Scientist: The starting design is a nanobody against the small ribosomal subunit protein bS6 from Chloroflexota.

The target sequence is: MKRAYEVVVVVRLDLDEATINNTIDQIRGWIEADGGEVQKIDRWGRRKLAYEIKKQREGYYVLYDSLIESRNLGELERNLNLNQNLLRYLVVRKDE

The starting binder is: EVQLVESGGGLVQAGGSLRLSCVASGITVEYSALAWYRQPPGNERDWVATILFELTYYADSVKGRFTVSRDNAKNTLYLQMNSLEPEDTATYYCWDYWDKIWGQGTLVTVSS

Predicted complex (target, then binder):
């Protein structure tokens, strides 16, 4: 059963725009590869971090409004952890 | 070091209101992903509300009654709880998603 999640990723700003765009598309592909559905991608762009990460005080925020089966979150998070272009990520439930 | 300290809990009559506070240090609440959870007596912690920048989400059981907000100048997260019911009785915790840190909790008791 799919549930609504907000997948939030923070992409490094020390990358060129093409690399940022490719990263955004790659993450969409990971969500959808296991039968998930990306309903909306919201590019919030450059925003400050709560503290410095990898010598950066800002990151490029992208939010994926998604439907994902909870059993598939582990694989998604594994892929996100391995992506060197991300400063941070989190997966937040949007409903009960 | 990140620390979260909740306060504002207490005893309140059904139908009443309370505002909980979570004072943060070591992070900037304005840029943080934060949440309120609650743990009813003898039960597990349940999600209540989440805030990240302008984004807010609420559990169905509290929608329309609770409001999460923050005061960036005071580096403080708030939970305004209205129309309280006995089922809202719990220890309320703030949660930092990025750092995976809990506060110590503040007890809310709603009497009928």
């Amino acid at each position: 059963m799919k549930r609504a999640y907000e997948v939030v990723v923070v992409v490094r700003l020390d990358l060129d725009e093409a690399t940022i765009n490719n990263t955004i598309d790659q993450i969409r592909g990971w969500i959808e590869a296991d039968g998930g559905e990306v309903q909306k991608i919201d590019r919030w762009g450059r925003r400050k971090l709560a503290y410095e990460i990898k010598k950066q005080r800002e990151g490029y925020y992208v939010l994926y409004d998604s439907l994902i089966e909870s059993r598939n979150l582990g694989e998604l998070e594994r892929n996100l952890n391995l992506n060197q272009n991300l400063l941070r990520y989190l997966v937040v439930r949007k409903d009960e | 070091e990140v620390q979260l300290v909740e306060s504002g809990g207490g005893l309140v009559q059904a139908g009443g209101s309370l505002r909980l506070s979570c004072v943060a240090s070591g992070i900037t609440v304005e840029y943080s992903a934060l949440a309120w959870y609650r743990q009813p007596p003898g039960n597990e912690r349940d999600w209540v509300a989440t805030i990240l920048f302008e984004l807010t989400y609420y559990a169905d059981s509290v929608k329309g009654r609770f409001t999460v907000s923050r005061d960036n100048a005071k580096n403080t997260l708030y939970l305004q709880m209205n129309s309280l019911e006995p089922e809202d009785t719990a220890t309320y915790y703030c949660w930092d998603y990025w750092d995976k840190i809990w506060g110590q909790g503040t007890l809310v008791t709603v009497s009928s």

How does it sit?

Colleague: Every structure and binding effect here is computed, and none is measured. Numbering runs sequentially along each chain, without an antibody scheme. The binder's CDR2 and CDR3 loops cover the target's strands, CDR2 around target Val8, Trp44 and Arg47, and CDR3 around target Val10 and Arg88 to Val92. CDR1 lies along the target's stretch from Lys48 to Tyr51, and framework Trp47 meets target Asp95. Each round is compared with the template, the best design so far, which begins as this one.

Scientist: How would you categorise Leu52Tyr, in CDR2?

Colleague: As affinity-reducing in the prediction, so leucine stays. Both side chains rest against target Val8. Tyrosine adds bulk and a hydroxyl without finding a new partner, and a polar group may be costly beside that greasy residue.

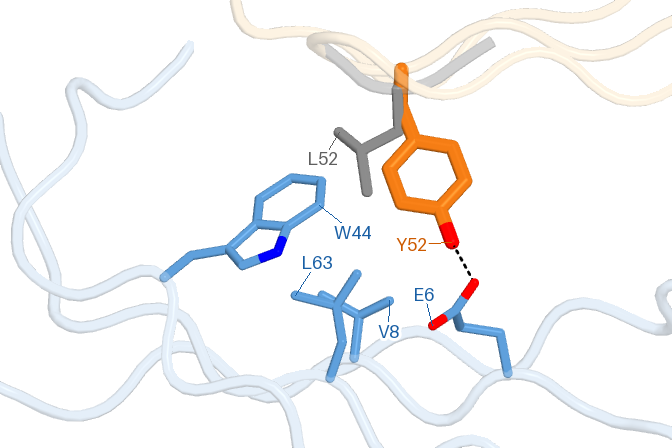
Leu52Tyr near target Glu6, Val8, Trp44 and Leu63, with the old side chain gray, the new one orange and target residues blue. The close-ups each come from a single predicted structure, whose polar contacts are dashed; some don't hold up in repeat predictions, and the text doesn't count them.

Scientist: Where does Glu54Leu land relative to the template?

Colleague: On par, by prediction, and it isn't kept. Leucine retains this CDR2 position's contact with target Trp44 but gives up the salt bridge to target Arg47. Neighbouring contacts shift both ways, so either the bridge contributes little or the rearrangement offsets its loss.

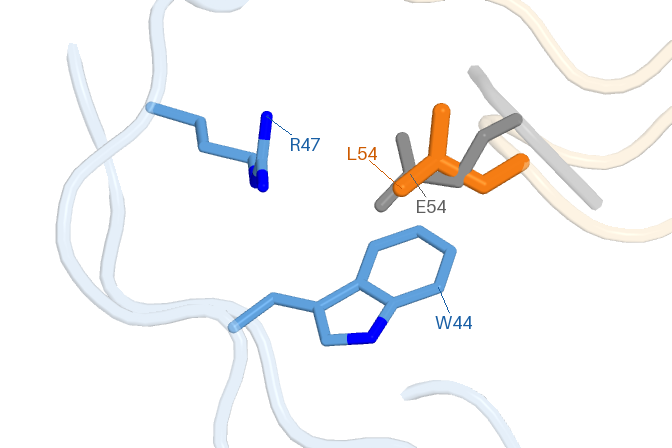
Glu54Leu with target Trp44 and Arg47.

Scientist: Would Trp98His, in CDR3, be worth keeping?

Colleague: No, predicted binding declines sharply. Tryptophan spreads over target Val10, Arg88, Tyr89 and Leu90, with a backbone hydrogen bond to Arg88. With histidine the binder can't be placed reliably. The smaller, more polar ring probably cannot cover that largely hydrophobic patch.

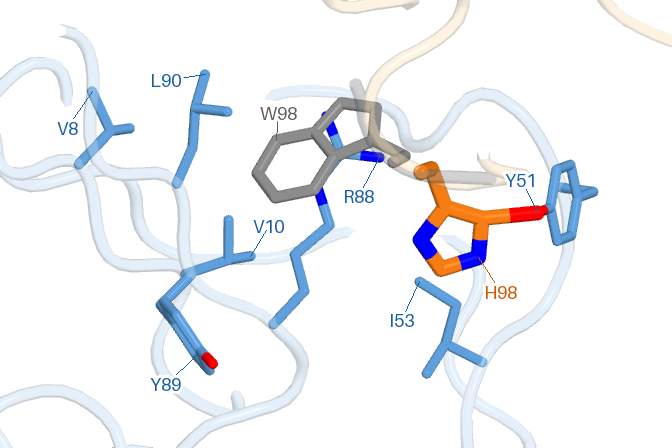
Trp98His among target residues including Val10, Arg88, Tyr89 and Leu90.

Scientist: What category does Tyr31Asp fall into?

Colleague: It is predicted to reduce affinity and is dropped. This CDR1 tyrosine lies along target Lys48, Leu49 and Ala50, whereas aspartate only grazes Lys48. Binder Trp98 also loses target Val10. A negative charge near a lysine seems a poor substitute for the ring's broad surface.

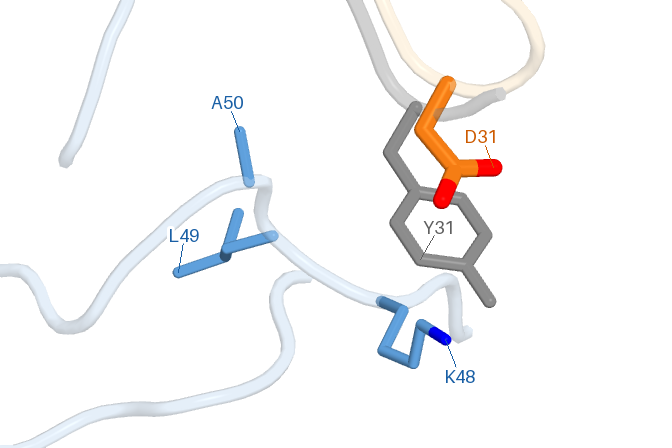
Tyr31Asp with target Lys48, Leu49 and Ala50.

Scientist: Where does Tyr97Lys fall against the template?

Colleague: Above it in predicted binding, so it becomes the new template. Lysine preserves this CDR3 position's contacts with target Leu90 and Val92 and adds a hydrogen bond to the backbone of target Glu96. Its hydrocarbon stem can do the ring's packing, while its charge may suit the target's acidic tail. Nearby, binder Trp98 gains target Val8 but loses its backbone bond to Arg88, and binder Glu54 leaves target Trp44.

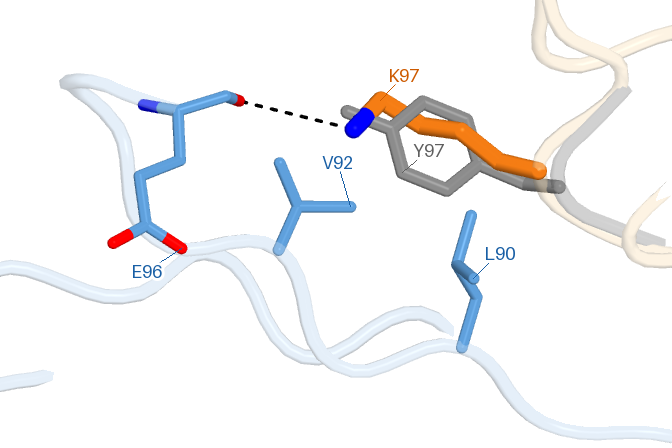
Tyr97Lys with target Leu90, Val92 and Glu96.

Scientist: If we adopted Asp99Pro, would it earn its place?

Colleague: No, modelled binding falls a long way. In this template, CDR3's Asp99 touches and hydrogen-bonds to target Tyr51 and forms a salt bridge with target Arg88. Proline keeps only the nonpolar contact. Despite some gains elsewhere, binder Ile27 and Thr28 also lose their hold on target Tyr51 and Ala50, suggesting that the disturbance reaches CDR1.

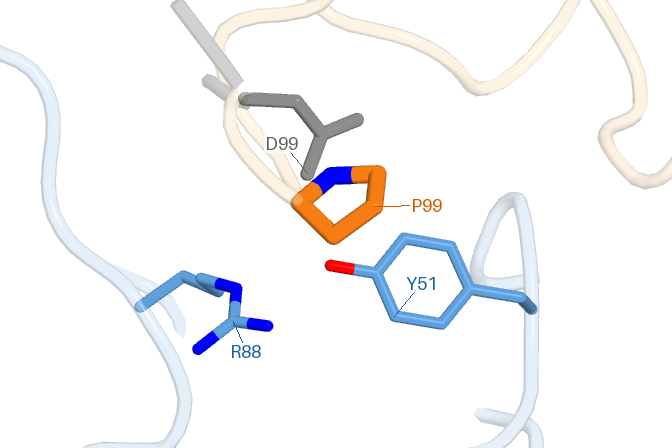
Asp99Pro with target Tyr51 and Arg88.

Scientist: How do you classify Tyr31Arg?

Colleague: As strongly affinity-reducing in the prediction, so tyrosine remains. The ring's fit along target Lys48 to Ala50 gives way to a complex with no dependable arrangement. Arginine may pack less well there, and it would bring positive charge toward target Lys48.

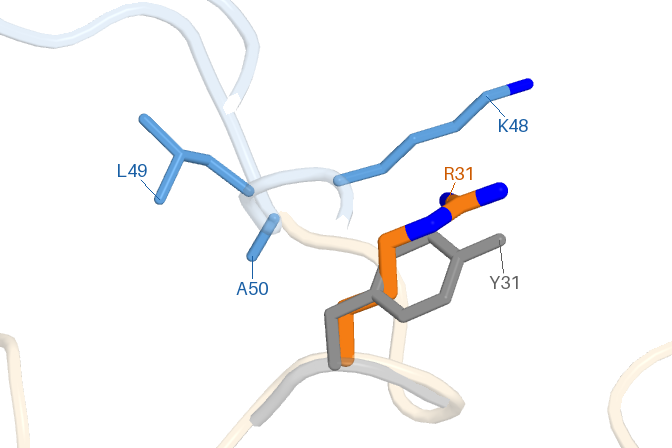
Tyr31Arg with target Lys48, Leu49 and Ala50.

Scientist: Where does Leu55Met, in CDR2, come out?

Colleague: Below the template in predicted binding, and it is set aside. Leucine touches target Trp44, and methionine extends that to target Glu6 and Leu63. The contacts don't explain the decline, though they show that touching more of the target need not help.

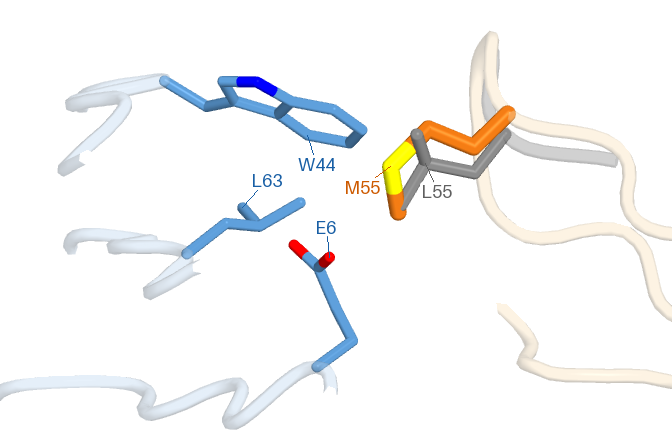
Leu55Met with target Glu6, Trp44 and Leu63.

Scientist: Is Lys97Arg worth adopting?

Colleague: Not especially; predicted binding barely changes, and lysine stays. Arginine still lies against target Leu90 and Val92 but lacks the hydrogen bond to target Glu96. That suggests a long, positively charged side chain matters more here than that particular bond.

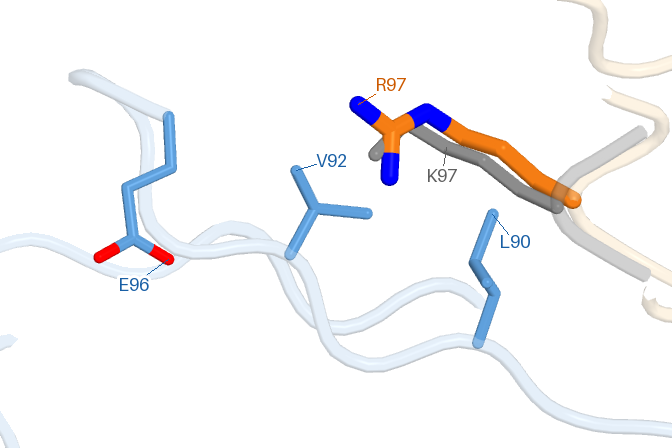
Lys97Arg with target Leu90, Val92 and Glu96.

Scientist: Which category fits Tyr57Arg?

Colleague: Affinity-enhancing, as predicted, and it joins Lys97 in the template. This CDR2 tyrosine began with a hydrogen bond to target Glu6 but by now only brushes it. Arginine makes a salt bridge there, and binder Leu52 picks up target Trp44. Those gains apparently outweigh having a positive charge close to target Lys94.

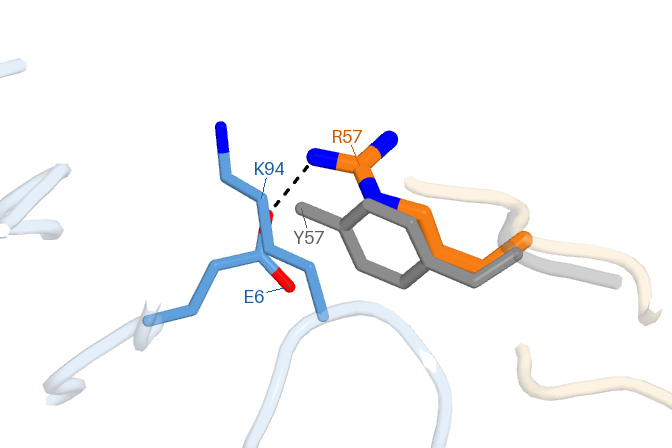
Tyr57Arg with target Glu6 and Lys94.

Scientist: Where does Asp99Glu stand relative to the template?

Colleague: Far below it in predicted binding, so aspartate is retained. Glutamate keeps the same interactions with target Tyr51 and Arg88, and the only loss is binder Thr28's packing against target Ala50. That hardly accounts for so large a drop. Perhaps the extra methylene strains a closely spaced arrangement.

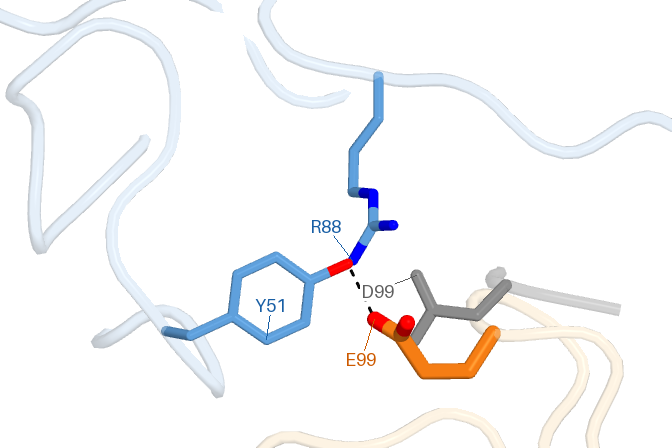
Asp99Glu with target Tyr51 and Arg88.

Scientist: Would Leu52Phe be one to keep?

Colleague: Yes, predicted binding improves, and the template takes it on. Leucine touches target Val8 and Trp44, and phenylalanine keeps both while reaching target Tyr61. A nonpolar ring plausibly fills this aromatic corner better. Tyrosine's earlier decline may therefore reflect its hydroxyl, although that swap was made on a different template.

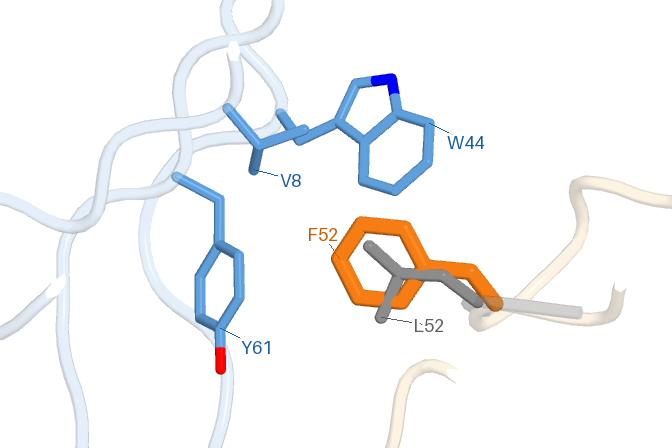
Leu52Phe with target Val8, Trp44 and Tyr61.

Scientist: How does Tyr31Arg classify on the present template?

Colleague: Again as strongly affinity-reducing in the prediction, and it isn't carried forward. Tyrosine still lines target Lys48, Leu49 and Ala50, and with arginine the binder's placement is once more uncertain. The changes in CDR2 don't appear to compensate for losing this ring.

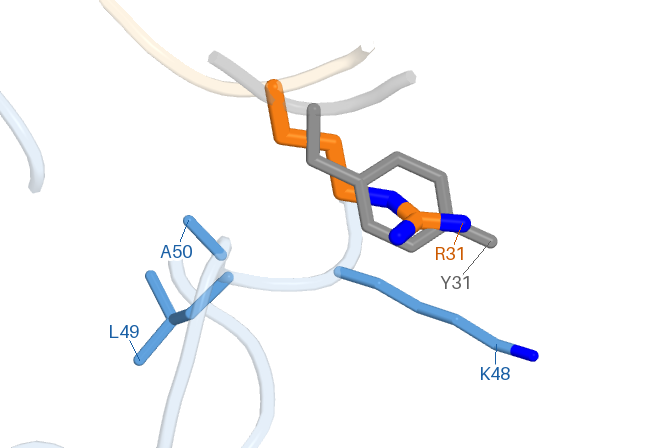
Tyr31Arg on the updated template, with target Lys48, Leu49 and Ala50.

Scientist: Where does Trp98Leu land?

Colleague: Far beneath the template, by prediction, so tryptophan stays. It now spans target Val8, Val10, Arg88, Tyr89 and Leu90. Leucine manages only contact with Leu90 and a backbone hydrogen bond to Arg88, and binder Lys97 loses its bond to target Glu96. Hydrophobicity alone seems insufficient without the indole's breadth.

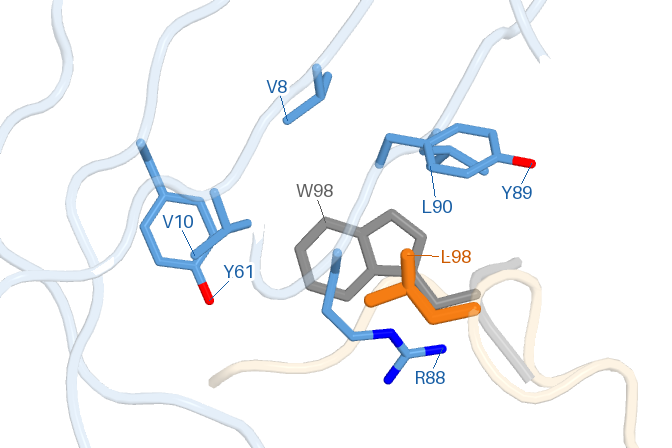
Trp98Leu among target residues including Val8, Val10, Arg88, Tyr89 and Leu90.

Scientist: Is there a binding case for Leu55Ile?

Colleague: Not much of one; computed binding is about the same, and leucine remains. Both isomers rest against target Trp44. Given methionine's result, a compact, branched side chain seems to suit this spot, wherever the branch falls.

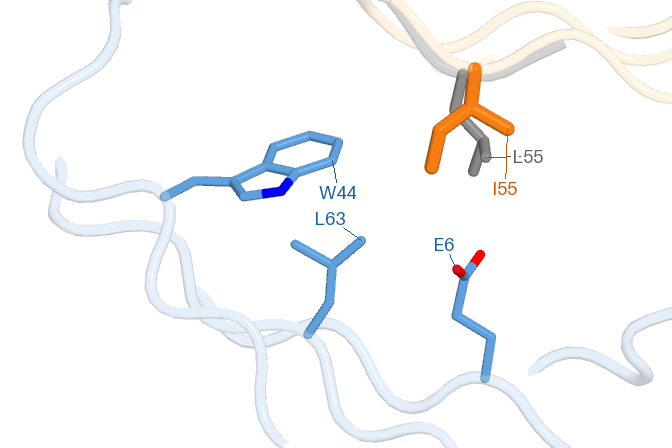
Leu55Ile with target Glu6, Trp44 and Leu63.

Scientist: How would you categorise Thr50Ser, in CDR2?

Colleague: As affinity-neutral in the prediction, so the template is unchanged. Either side chain offers a hydroxyl, and both hydrogen-bond to the backbone of target Glu96, which suggests threonine's methyl is dispensable. Binder Arg57 gains backbone bonds to target Lys94 and Glu96 and escapes the nearby like charge, without evident benefit.

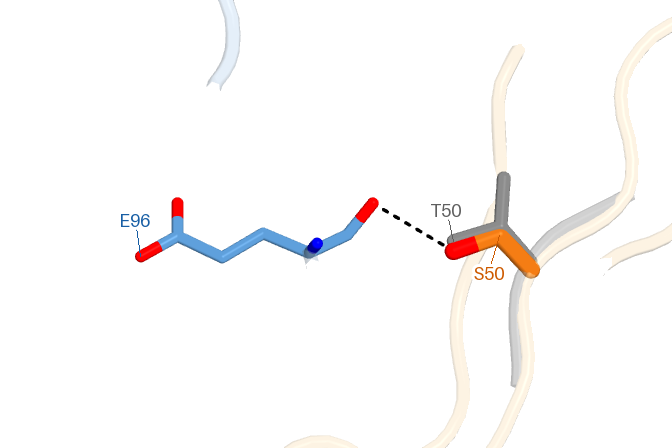
Thr50Ser with target Glu96.

Scientist: Where does Tyr31Asp fall against the present template?

Colleague: Far below it in predicted binding, a steeper drop than before, and it is left out. The ring's contacts with target Lys48 to Ala50 are replaced by no trustworthy docking at all. Since both charges fare poorly here, the missing aromatic surface is the likeliest common cause.

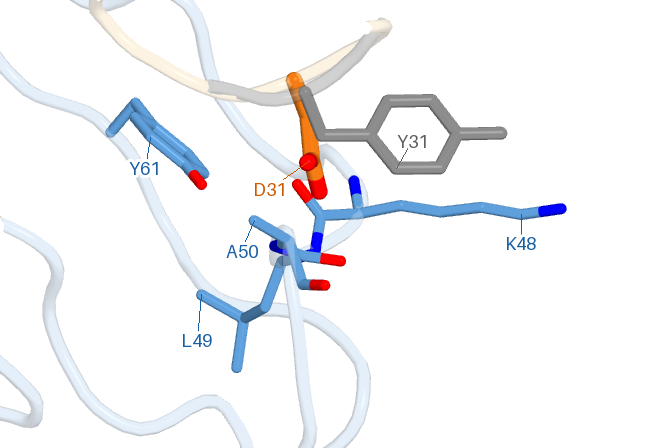
Tyr31Asp laid onto the earlier design's pose, with target Lys48, Leu49, Ala50 and Tyr61.

Scientist: Would Trp98Asp be worth taking forward?

Colleague: No, binding is expected to decline steeply, and the complex has no reliable geometry. Aspartate might seem a partner for target Arg88, but it would put a small, charged group where tryptophan covers target Val8, Val10 and Leu90. As with histidine and leucine, lost coverage probably dominates.

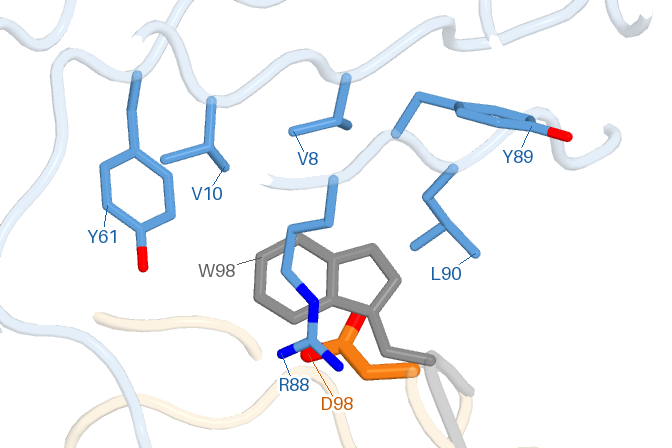
Trp98Asp laid onto the earlier design's pose, with target Val8, Val10, Tyr61, Arg88, Tyr89 and Leu90.

Scientist: And the category for Thr50Lys?

Colleague: Predicted to be affinity-neutral, so threonine stays. Lysine keeps the bond to the backbone of target Glu96, adds backbone bonds to target Arg93 and Lys94, and forms a salt bridge with target Glu6. The contacts don't explain the lack of gain, though binder Arg57 already pairs with Glu6 in the template.

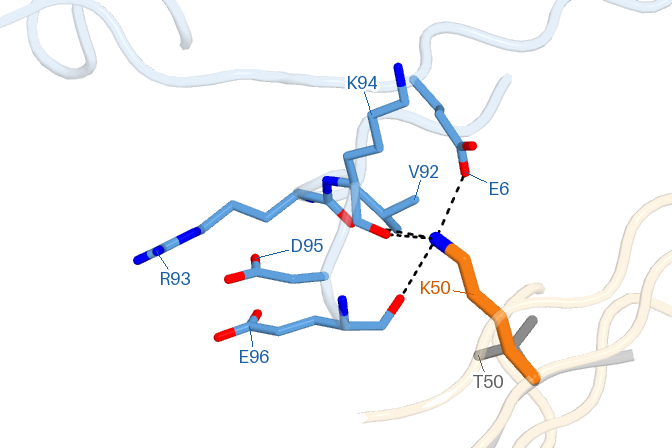
Thr50Lys with target Glu6 and Val92 through Glu96.

Scientist: Which design comes out best overall?

Colleague: The one carrying Leu52Phe+Tyr57Arg+Tyr97Lys. It is predicted to bind far better than the start, with a confidently modelled interface.

Its sequence is: EVQLVESGGGLVQAGGSLRLSCVASGITVEYSALAWYRQPPGNERDWVATIFFELTRYADSVKGRFTVSRDNAKNTLYLQMNSLEPEDTATYYCWDKWDKIWGQGTLVTVSS

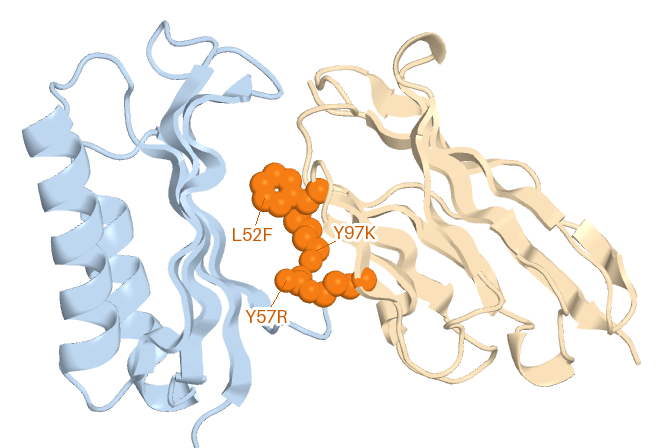
The whole final complex, with the target pale blue, the binder pale orange and the side chains that differ from the start as orange spheres.

Scientist: So what does this target want from a binder?

Colleague: The predictions favor broad aromatic surfaces: binder Trp98 over the target's Val8, Val10 and Leu90 patch, binder Tyr31 along target Lys48 to Ala50, and binder Phe52 against target Val8, Trp44 and Tyr61. Around those, they favor arginine at binder position 57 facing target Glu6, lysine or arginine at 97 lying across target Leu90, and specifically aspartate at 99 for target Tyr51 and Arg88. There is more freedom at binder position 55, which takes leucine or isoleucine, at 54, which takes glutamate or leucine, and at 50, which takes threonine, serine or lysine.

They argue against shrinking binder Trp98, putting a charge at 31, or replacing Asp99, even with glutamate. Methionine at 55 and tyrosine at 52 are also disfavored, and extra contacts alone are no reason to expect tighter binding.